Scientist: A serine in an Asp-Ser-Leu motif stands out at this largely helical site on a bacterial carrier domain-containing protein. The binder is a nanobody, and numbering runs sequentially along each chain.

The target is: MTIQEIERTLIQGIGAITNQDEAAIGPETPFPDLGIDSLGFVEILVFIEKTFKLPLIASDLTRKDFETIRSLAAFISRRV

The starting nanobody is: QVQLQESGGGLVQSGGSLRLSCAASRNISDFVEFGWYRQAPGNQRELVASIIMDFIINYVDSVKGRFTISRDIAENTVYLQMNSLNPEDTAVYYCKGILLVGGGSVEYWGKGTQVTVSS

A model of the two together, with the target as the first chain:
Amino acid sequence: MTIQEIERTLIQGIGAITNQDEAAIGPETPFPDLGIDSLGFVEILVFIEKTFKLPLIASDLTRKDFETIRSLAAFISRRV
Amino acid sequence: QVQLQESGGGLVQSGGSLRLSCAASRNISDFVEFGWYRQAPGNQRELVASIIMDFIINYVDSVKGRFTISRDIAENTVYLQMNSLNPEDTAVYYCKGILLVGGGSVEYWGKGTQVTVSS
Repeated sequence: MTIQEIERTLIQGIGAITNQDEAAIGPETPFPDLGIDSLGFVEILVFIEKTFKLPLIASDLTRKDFETIRSLAAFISRRV
Repeated sequence: QVQLQESGGGLVQSGGSLRLSCAASRNISDFVEFGWYRQAPGNQRELVASIIMDFIINYVDSVKGRFTISRDIAENTVYLQMNSLNPEDTAVYYCKGILLVGGGSVEYWGKGTQVTVSS
């Protein structure tokens, strides 16, 4: 998958999990601005693991990878 | 079988401090999230603090600046440092852990530890 395809997939999934309009979510939207609570974060992690077949536990995922959807997509693209 | 066990509760005077510990029967780095919840008599259990992947940390507003959740991988223990305690913090405190399994998640709870804050 291209990084652009990963970004679109993340935007769609995050929009569905948070009940937000996909048009209001961009690749450079800061994650804190998405208003995601603890339950929402767990759902996003489950979504990523299932959609990209990517185990996240014991991964080298860091806070910097969660700054924006673009940074998260870059993390995913290097491992799929 | 996953087990969580809280400790460190007790009786403390208002303004005092306690540190709660949550020990797990498996490596705490295997969990995606830990949380501390509390329940006072006659009330529903409420979230106090959570930590996701060691870097996403949330607190309920009433404990911000007073409580700190942390993980210690070397001790295999999750902590809740509680400072500036007041009688409204009196409750049973529960540890929760979440594992990701097969495209879903499973949550585990400890049995709780009593915290009593006297005026």

Colleague: That serine is the target's Ser38, and the site also offers hydrophobic residues such as Phe41, Val42, Leu45 and Phe66. All structures and binding effects here are computed, and none is measured.

Scientist: What does the first trial, E33F in the binder's CDR1, do?

Colleague: It is predicted to improve binding greatly, and becomes the current lead. Glu33 lies against the target's Val42, while Phe33 reaches Leu39 too. An aromatic ring probably suits these nonpolar neighbors better than a carboxylate.

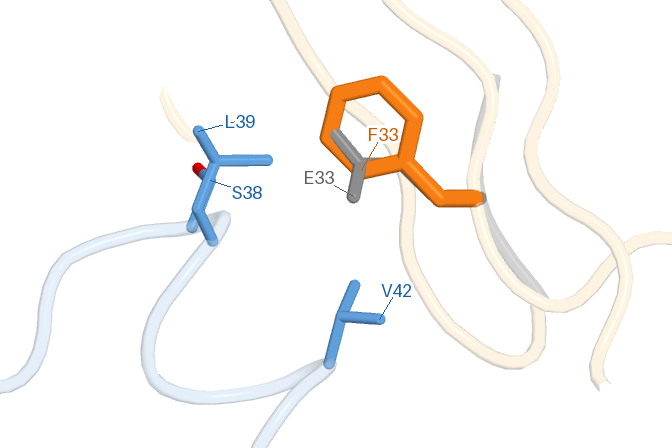
E33F is shown near Ser38, Leu39 and Val42, with the old side chain gray, the new one orange and target residues blue. These views use one predicted model apiece and draw its polar contacts as dashes; the text goes by what most predictions agree on, which may be fewer bonds.

Scientist: And M53W with F55Q, in CDR2?

Colleague: They are predicted to be severely damaging. In the current lead, Met53 meets the target's Leu45, while Phe55 covers Leu61, Thr62, Arg63 and Phe66 and hydrogen-bonds to Arg63 through the backbone. The variant has no reliable pose, so added bulk and lost hydrophobicity are both only suspects.

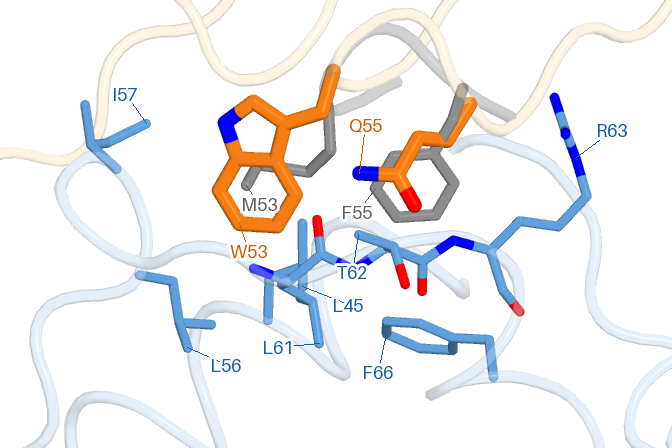
M53W and F55Q are overlaid on the earlier pose near target Leu45, Leu61, Arg63 and Phe66.

Scientist: How about I98F and L100R in CDR3?

Colleague: These are computed to be highly unfavorable. The current lead sets Ile98 against the target's Val42 and Leu100 against Glu49. Arginine could in principle pair with that glutamate, but no dependable complex emerges.

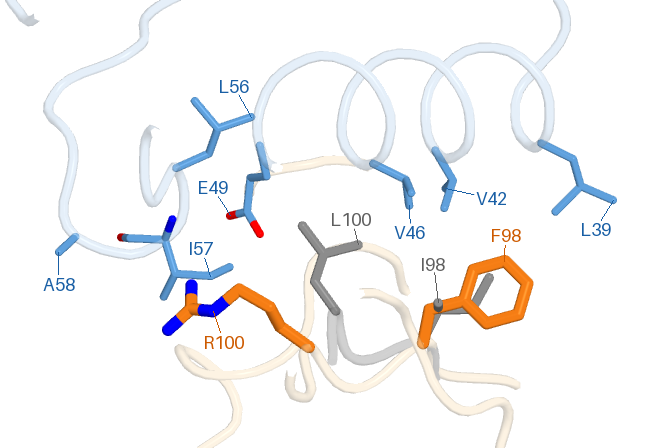
I98F and L100R are overlaid on the earlier pose near target Val42, Val46 and Glu49.

Scientist: What about I56V in CDR2 with I98L?

Colleague: The pair is predicted to impair binding sharply. The two isoleucines touch the target's Phe41 and Val42, respectively, and the variant's placement is uncertain. Both replacements remain aliphatic, so shape may matter at one or both positions.

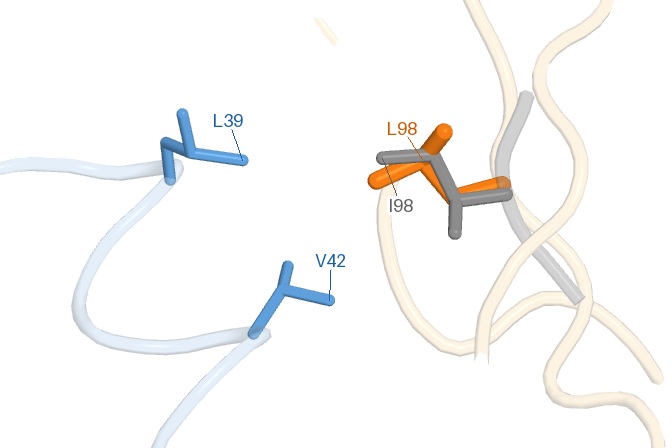
I98L is shown near target Leu39 and Val42.

Scientist: What happens with D30Y and F33Y in CDR1?

Colleague: They are predicted to be tolerated, with essentially no change, so the current lead stays. Either residue at 30 only grazes the target's Ile57. Tyr33 keeps Leu39 and Val42 and adds Ser38, but the binder's Ser50 and Asn58 lose their hydrogen bonds to that serine, perhaps offsetting the gain.

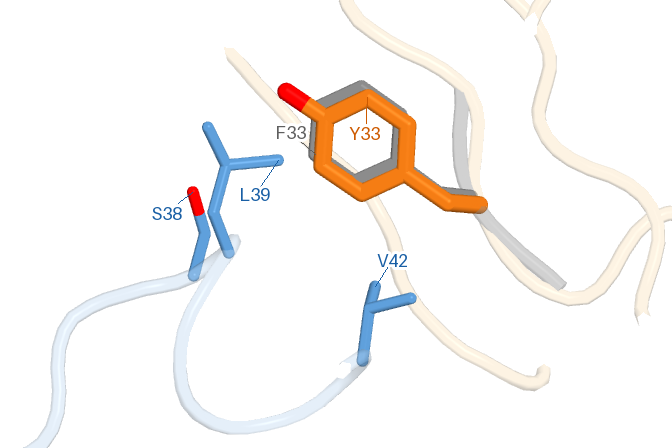
F33Y is shown near target Ser38, Leu39 and Val42.

Scientist: And V32Y in CDR1 with I52M in CDR2?

Colleague: That combination is computed to be very unfavorable. Beforehand, Val32 rests on the target's Ile57, and Ile52 on Ser38 and Phe41. Longer side chains might crowd the interface, though the pose is too uncertain to tell.

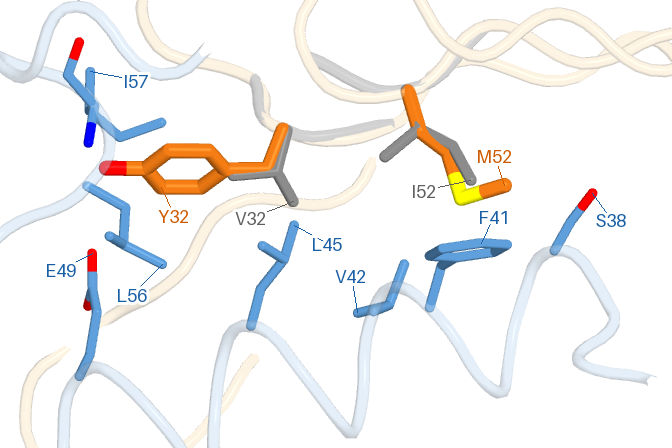
V32Y and I52M are overlaid on the earlier pose near target Ser38, Phe41 and Ile57.

Scientist: What do L99R and E107S do in CDR3?

Colleague: They are predicted to be advantageous, and both enter the current lead. Neither position touches the target consistently before or after, so contacts don't explain the gain.

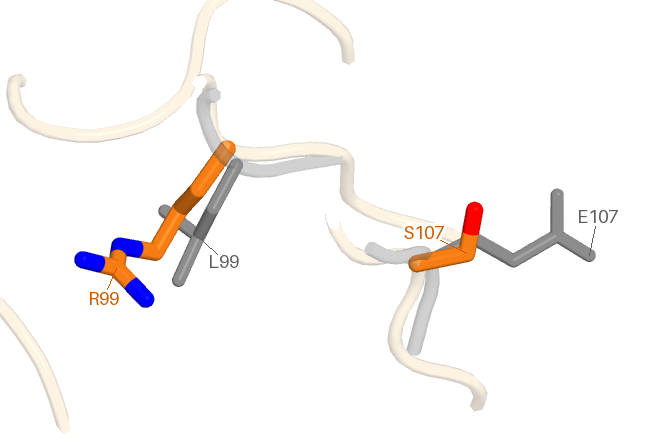
L99R and E107S are shown with no target residue close enough to draw.

Scientist: How does D30E with F55G fare?

Colleague: It is predicted to be heavily damaging. Glu30 loses a faint contact with the target's Ile57, and the binder's Val32 leaves that residue too. Gly55 merely brushes Arg63, giving up the ring's packing and the backbone hydrogen bond. That loss plausibly outweighs new contacts from Phe33 to the target's Ser38 and Met53 to its Leu61.

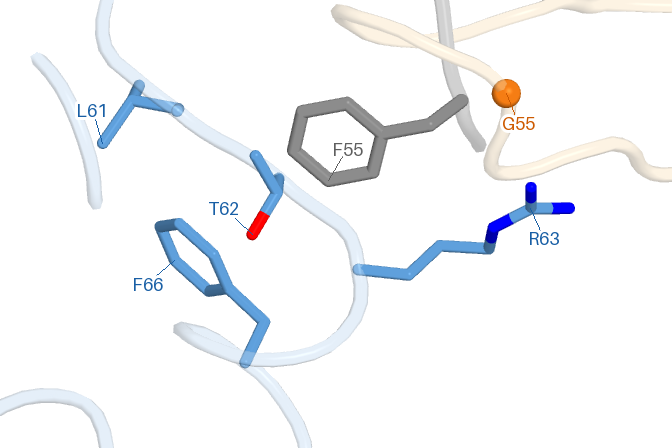
F55G is shown near target Leu61, Thr62, Arg63 and Phe66.

Scientist: And F55Y alone?

Colleague: This mutation is predicted to impair binding greatly. Tyr55 keeps the target's Thr62 and Arg63 but loses Leu61, Phe66 and the backbone hydrogen bond. The only addition is a hydroxyl, which suggests this patch is particular about both fit and polarity.

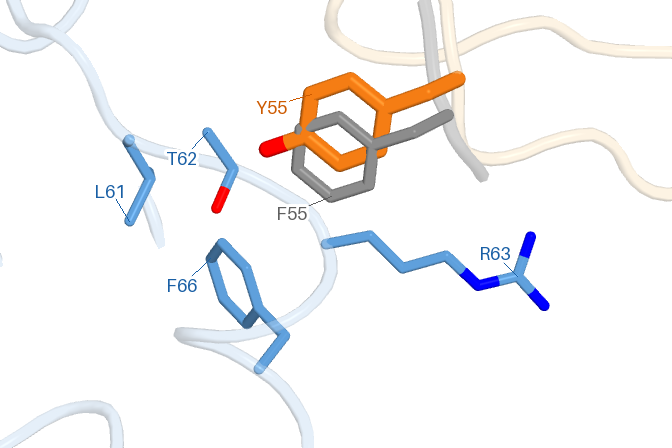
F55Y is shown near target Leu61, Thr62, Arg63 and Phe66.

Scientist: What about I52V and M53L in CDR2?

Colleague: Together they are computed to be favorable, and are carried forward. Val52 keeps the target's Ser38 but releases Phe41. Where Met53 touches only Leu45, Leu53 also reaches Ala58, Leu61 and Phe66. Meanwhile, the binder's Phe33 gains Ser38 and its Val32 loses Ile57. Branched leucine may fill the hydrophobic patch better, though neither mutation is tested alone.

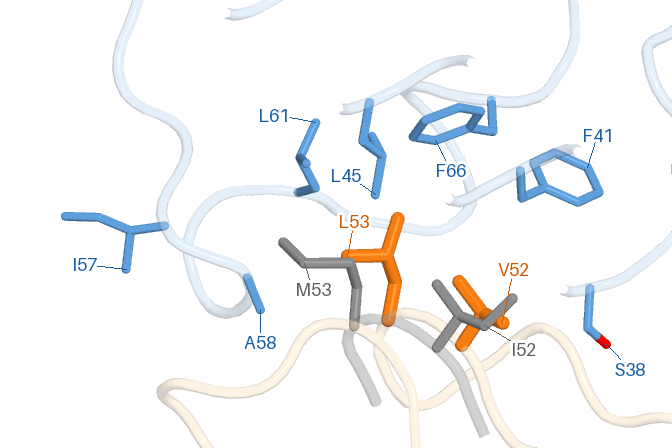
I52V and M53L are shown near target Ser38, Phe41, Leu45, Ala58, Leu61 and Phe66.

Scientist: What comes of F55T with S105L in CDR3?

Colleague: They are predicted to be strongly damaging. In the current lead, Ser105 skims the target's Val46, while Phe55 engages Thr62, Arg63 and Phe66. The variant cannot be placed reliably, but small, polar threonine seems a poor substitute for the ring.

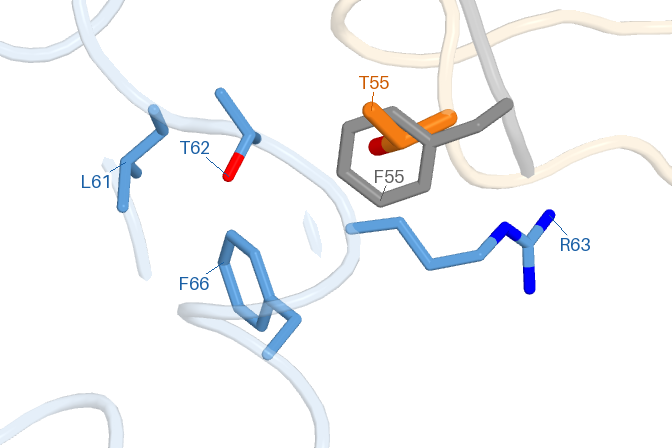
F55T is shown near target Leu61, Thr62, Arg63 and Phe66.

Scientist: And L53D by itself?

Colleague: It is computed to be deeply unfavorable. Of leucine's partners on the target, Leu45, Ala58, Leu61 and Phe66, aspartate retains just a trace of Leu61. The binder's Phe55 also loses Thr62, Phe66 and its hydrogen bond to Arg63, although Asp54 picks up a backbone bond there. A charge among nonpolar residues probably unsettles the loop.

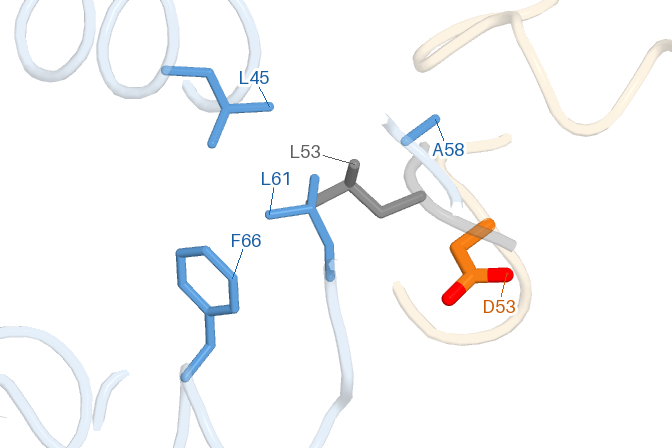
L53D is shown near target Leu45, Ala58, Leu61 and Phe66.

Scientist: How about F33K with F55I?

Colleague: The pair is predicted to impair binding severely. It removes one ring from the target's Ser38, Leu39 and Val42 and another from Thr62, Arg63 and Phe66. No credible pose results, and the blame can't be divided.

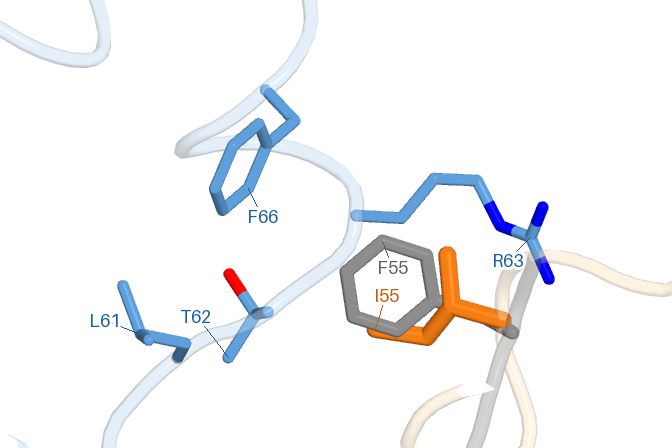
F55I is overlaid on the earlier pose near target Leu61, Thr62, Arg63 and Phe66.

Scientist: What do I56Y and L100F do?

Colleague: They are computed to be unfavorable. Tyr56 keeps the target's Phe41 and adds a hydrogen bond to the backbone of Ile36. Phe100 holds Leu45 and Glu49 but trades Leu56 for Val46. Despite gains elsewhere, the binder's Leu53 loses Leu61 and Phe66, and its Val32 loses Leu45, which may account for the decline.

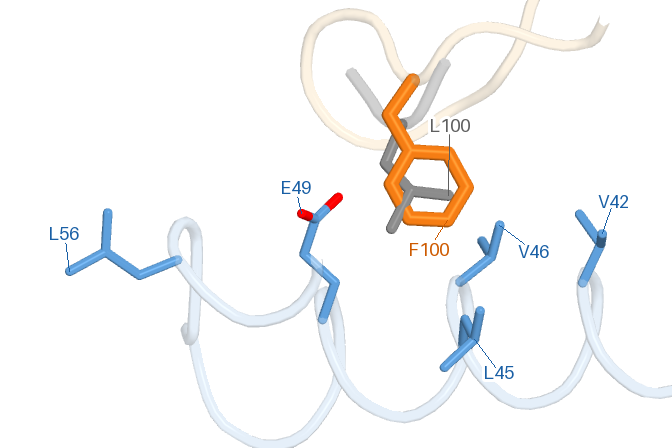
L100F is shown near target Leu45, Val46, Glu49 and Leu56.

Scientist: And I56F with N58R?

Colleague: These are predicted to improve binding, and join the current lead. Ile56 touches only the target's Phe41, whereas Phe56 spreads across Ile36, Asp37 and Ser38 as well. The binder's Val52 and Phe55 also gain Phe41. Arg58 hardly reaches Ser38, losing asparagine's hydrogen bond. Broader packing likely compensates, though the two effects aren't separated.

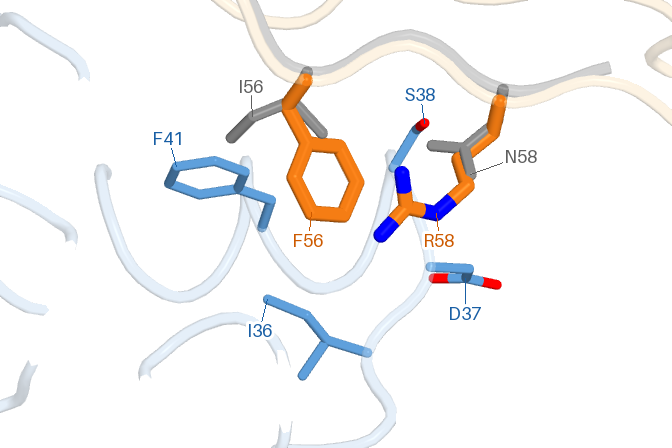
I56F and N58R are shown near target Ile36, Asp37, Ser38 and Phe41.

Scientist: What about L53F with L100K?

Colleague: That is predicted to be highly damaging. Phe53 keeps the target's Leu61 but exchanges Ala58 and Phe66 for Leu45 and Ile57. Lys100 forms a salt bridge with Glu49 and touches Ile57, yet abandons Leu45 and Leu56. The charge pair apparently cannot make up for the altered hydrophobic packing.

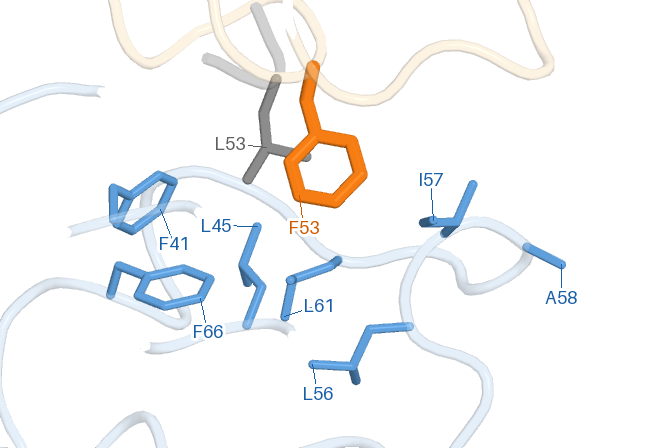
L53F is shown near target Leu45, Ile57, Ala58, Leu61 and Phe66.

Scientist: And F55I with G104E in CDR3?

Colleague: They are predicted to impair binding. Ile55 keeps the ring's partners on the target, adding Leu61 and a backbone hydrogen bond to Arg63. Gly104 only grazes Val46, while Glu104 forms a salt bridge with Lys50. However, the binder's Leu53 loses Ala58 and Leu61, and its Val32 moves from Leu45 to Ile57. Those shifts may be costly, but the contacts give no clear explanation.

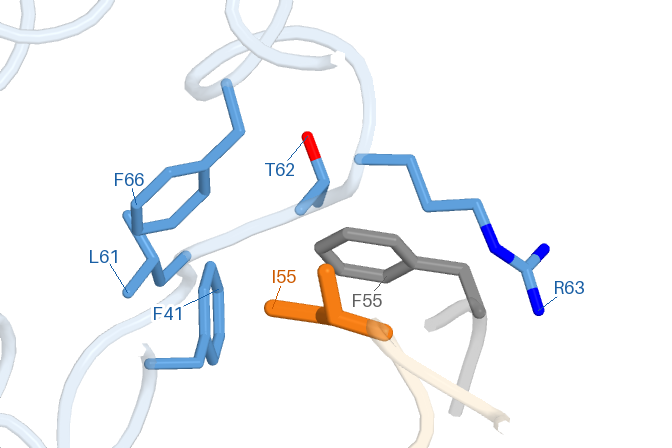
F55I is shown near target Phe41, Leu61, Thr62, Arg63 and Phe66.

Scientist: Which design comes out best overall?

Colleague: The one carrying E33F, I52V, M53L, I56F, N58R, L99R and E107S. It is predicted to bind far better than the start, with a confidently modelled interface.

Its sequence is: QVQLQESGGGLVQSGGSLRLSCAASRNISDFVFFGWYRQAPGNQRELVASIVLDFFIRYVDSVKGRFTISRDIAENTVYLQMNSLNPEDTAVYYCKGIRLVGGGSVSYWGKGTQVTVSS

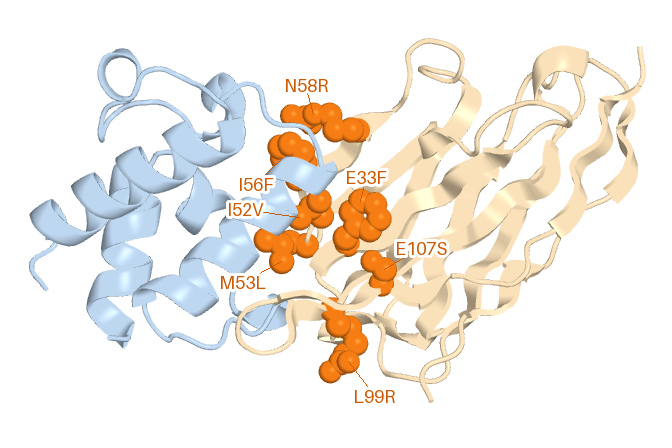
The final complex shows the target in pale blue, the binder in pale orange and side chains that differ from the start as orange spheres.

Scientist: So what does this target want from a binder?

Colleague: The predictions favor well-fitted hydrophobic side chains. In CDR1, that means an aromatic ring at 33 over the target's Leu39 and Val42, with Val32 against Val42 and Leu45. In CDR2, they favor Leu53 against the target's Ala58, Leu61 and Phe66, Phe55 against Phe41, Thr62, Arg63 and Phe66, and Phe56 over Ile36, Asp37, Ser38 and Phe41. The binder's Val52 sits by Ser38 and Phe41, Ser50 hydrogen-bonds to Ser38, and Leu100 covers Leu45, Glu49 and Leu56.

The clearest things to avoid are aspartate at 53 and tyrosine at 55. Every other replacement of Phe55, Ile98 or Leu100 also fares worse, as do large rings at 53, though always alongside a second mutation. New salt bridges or hydrogen bonds bring no predicted net gain in the variants where Leu53's packing is disturbed.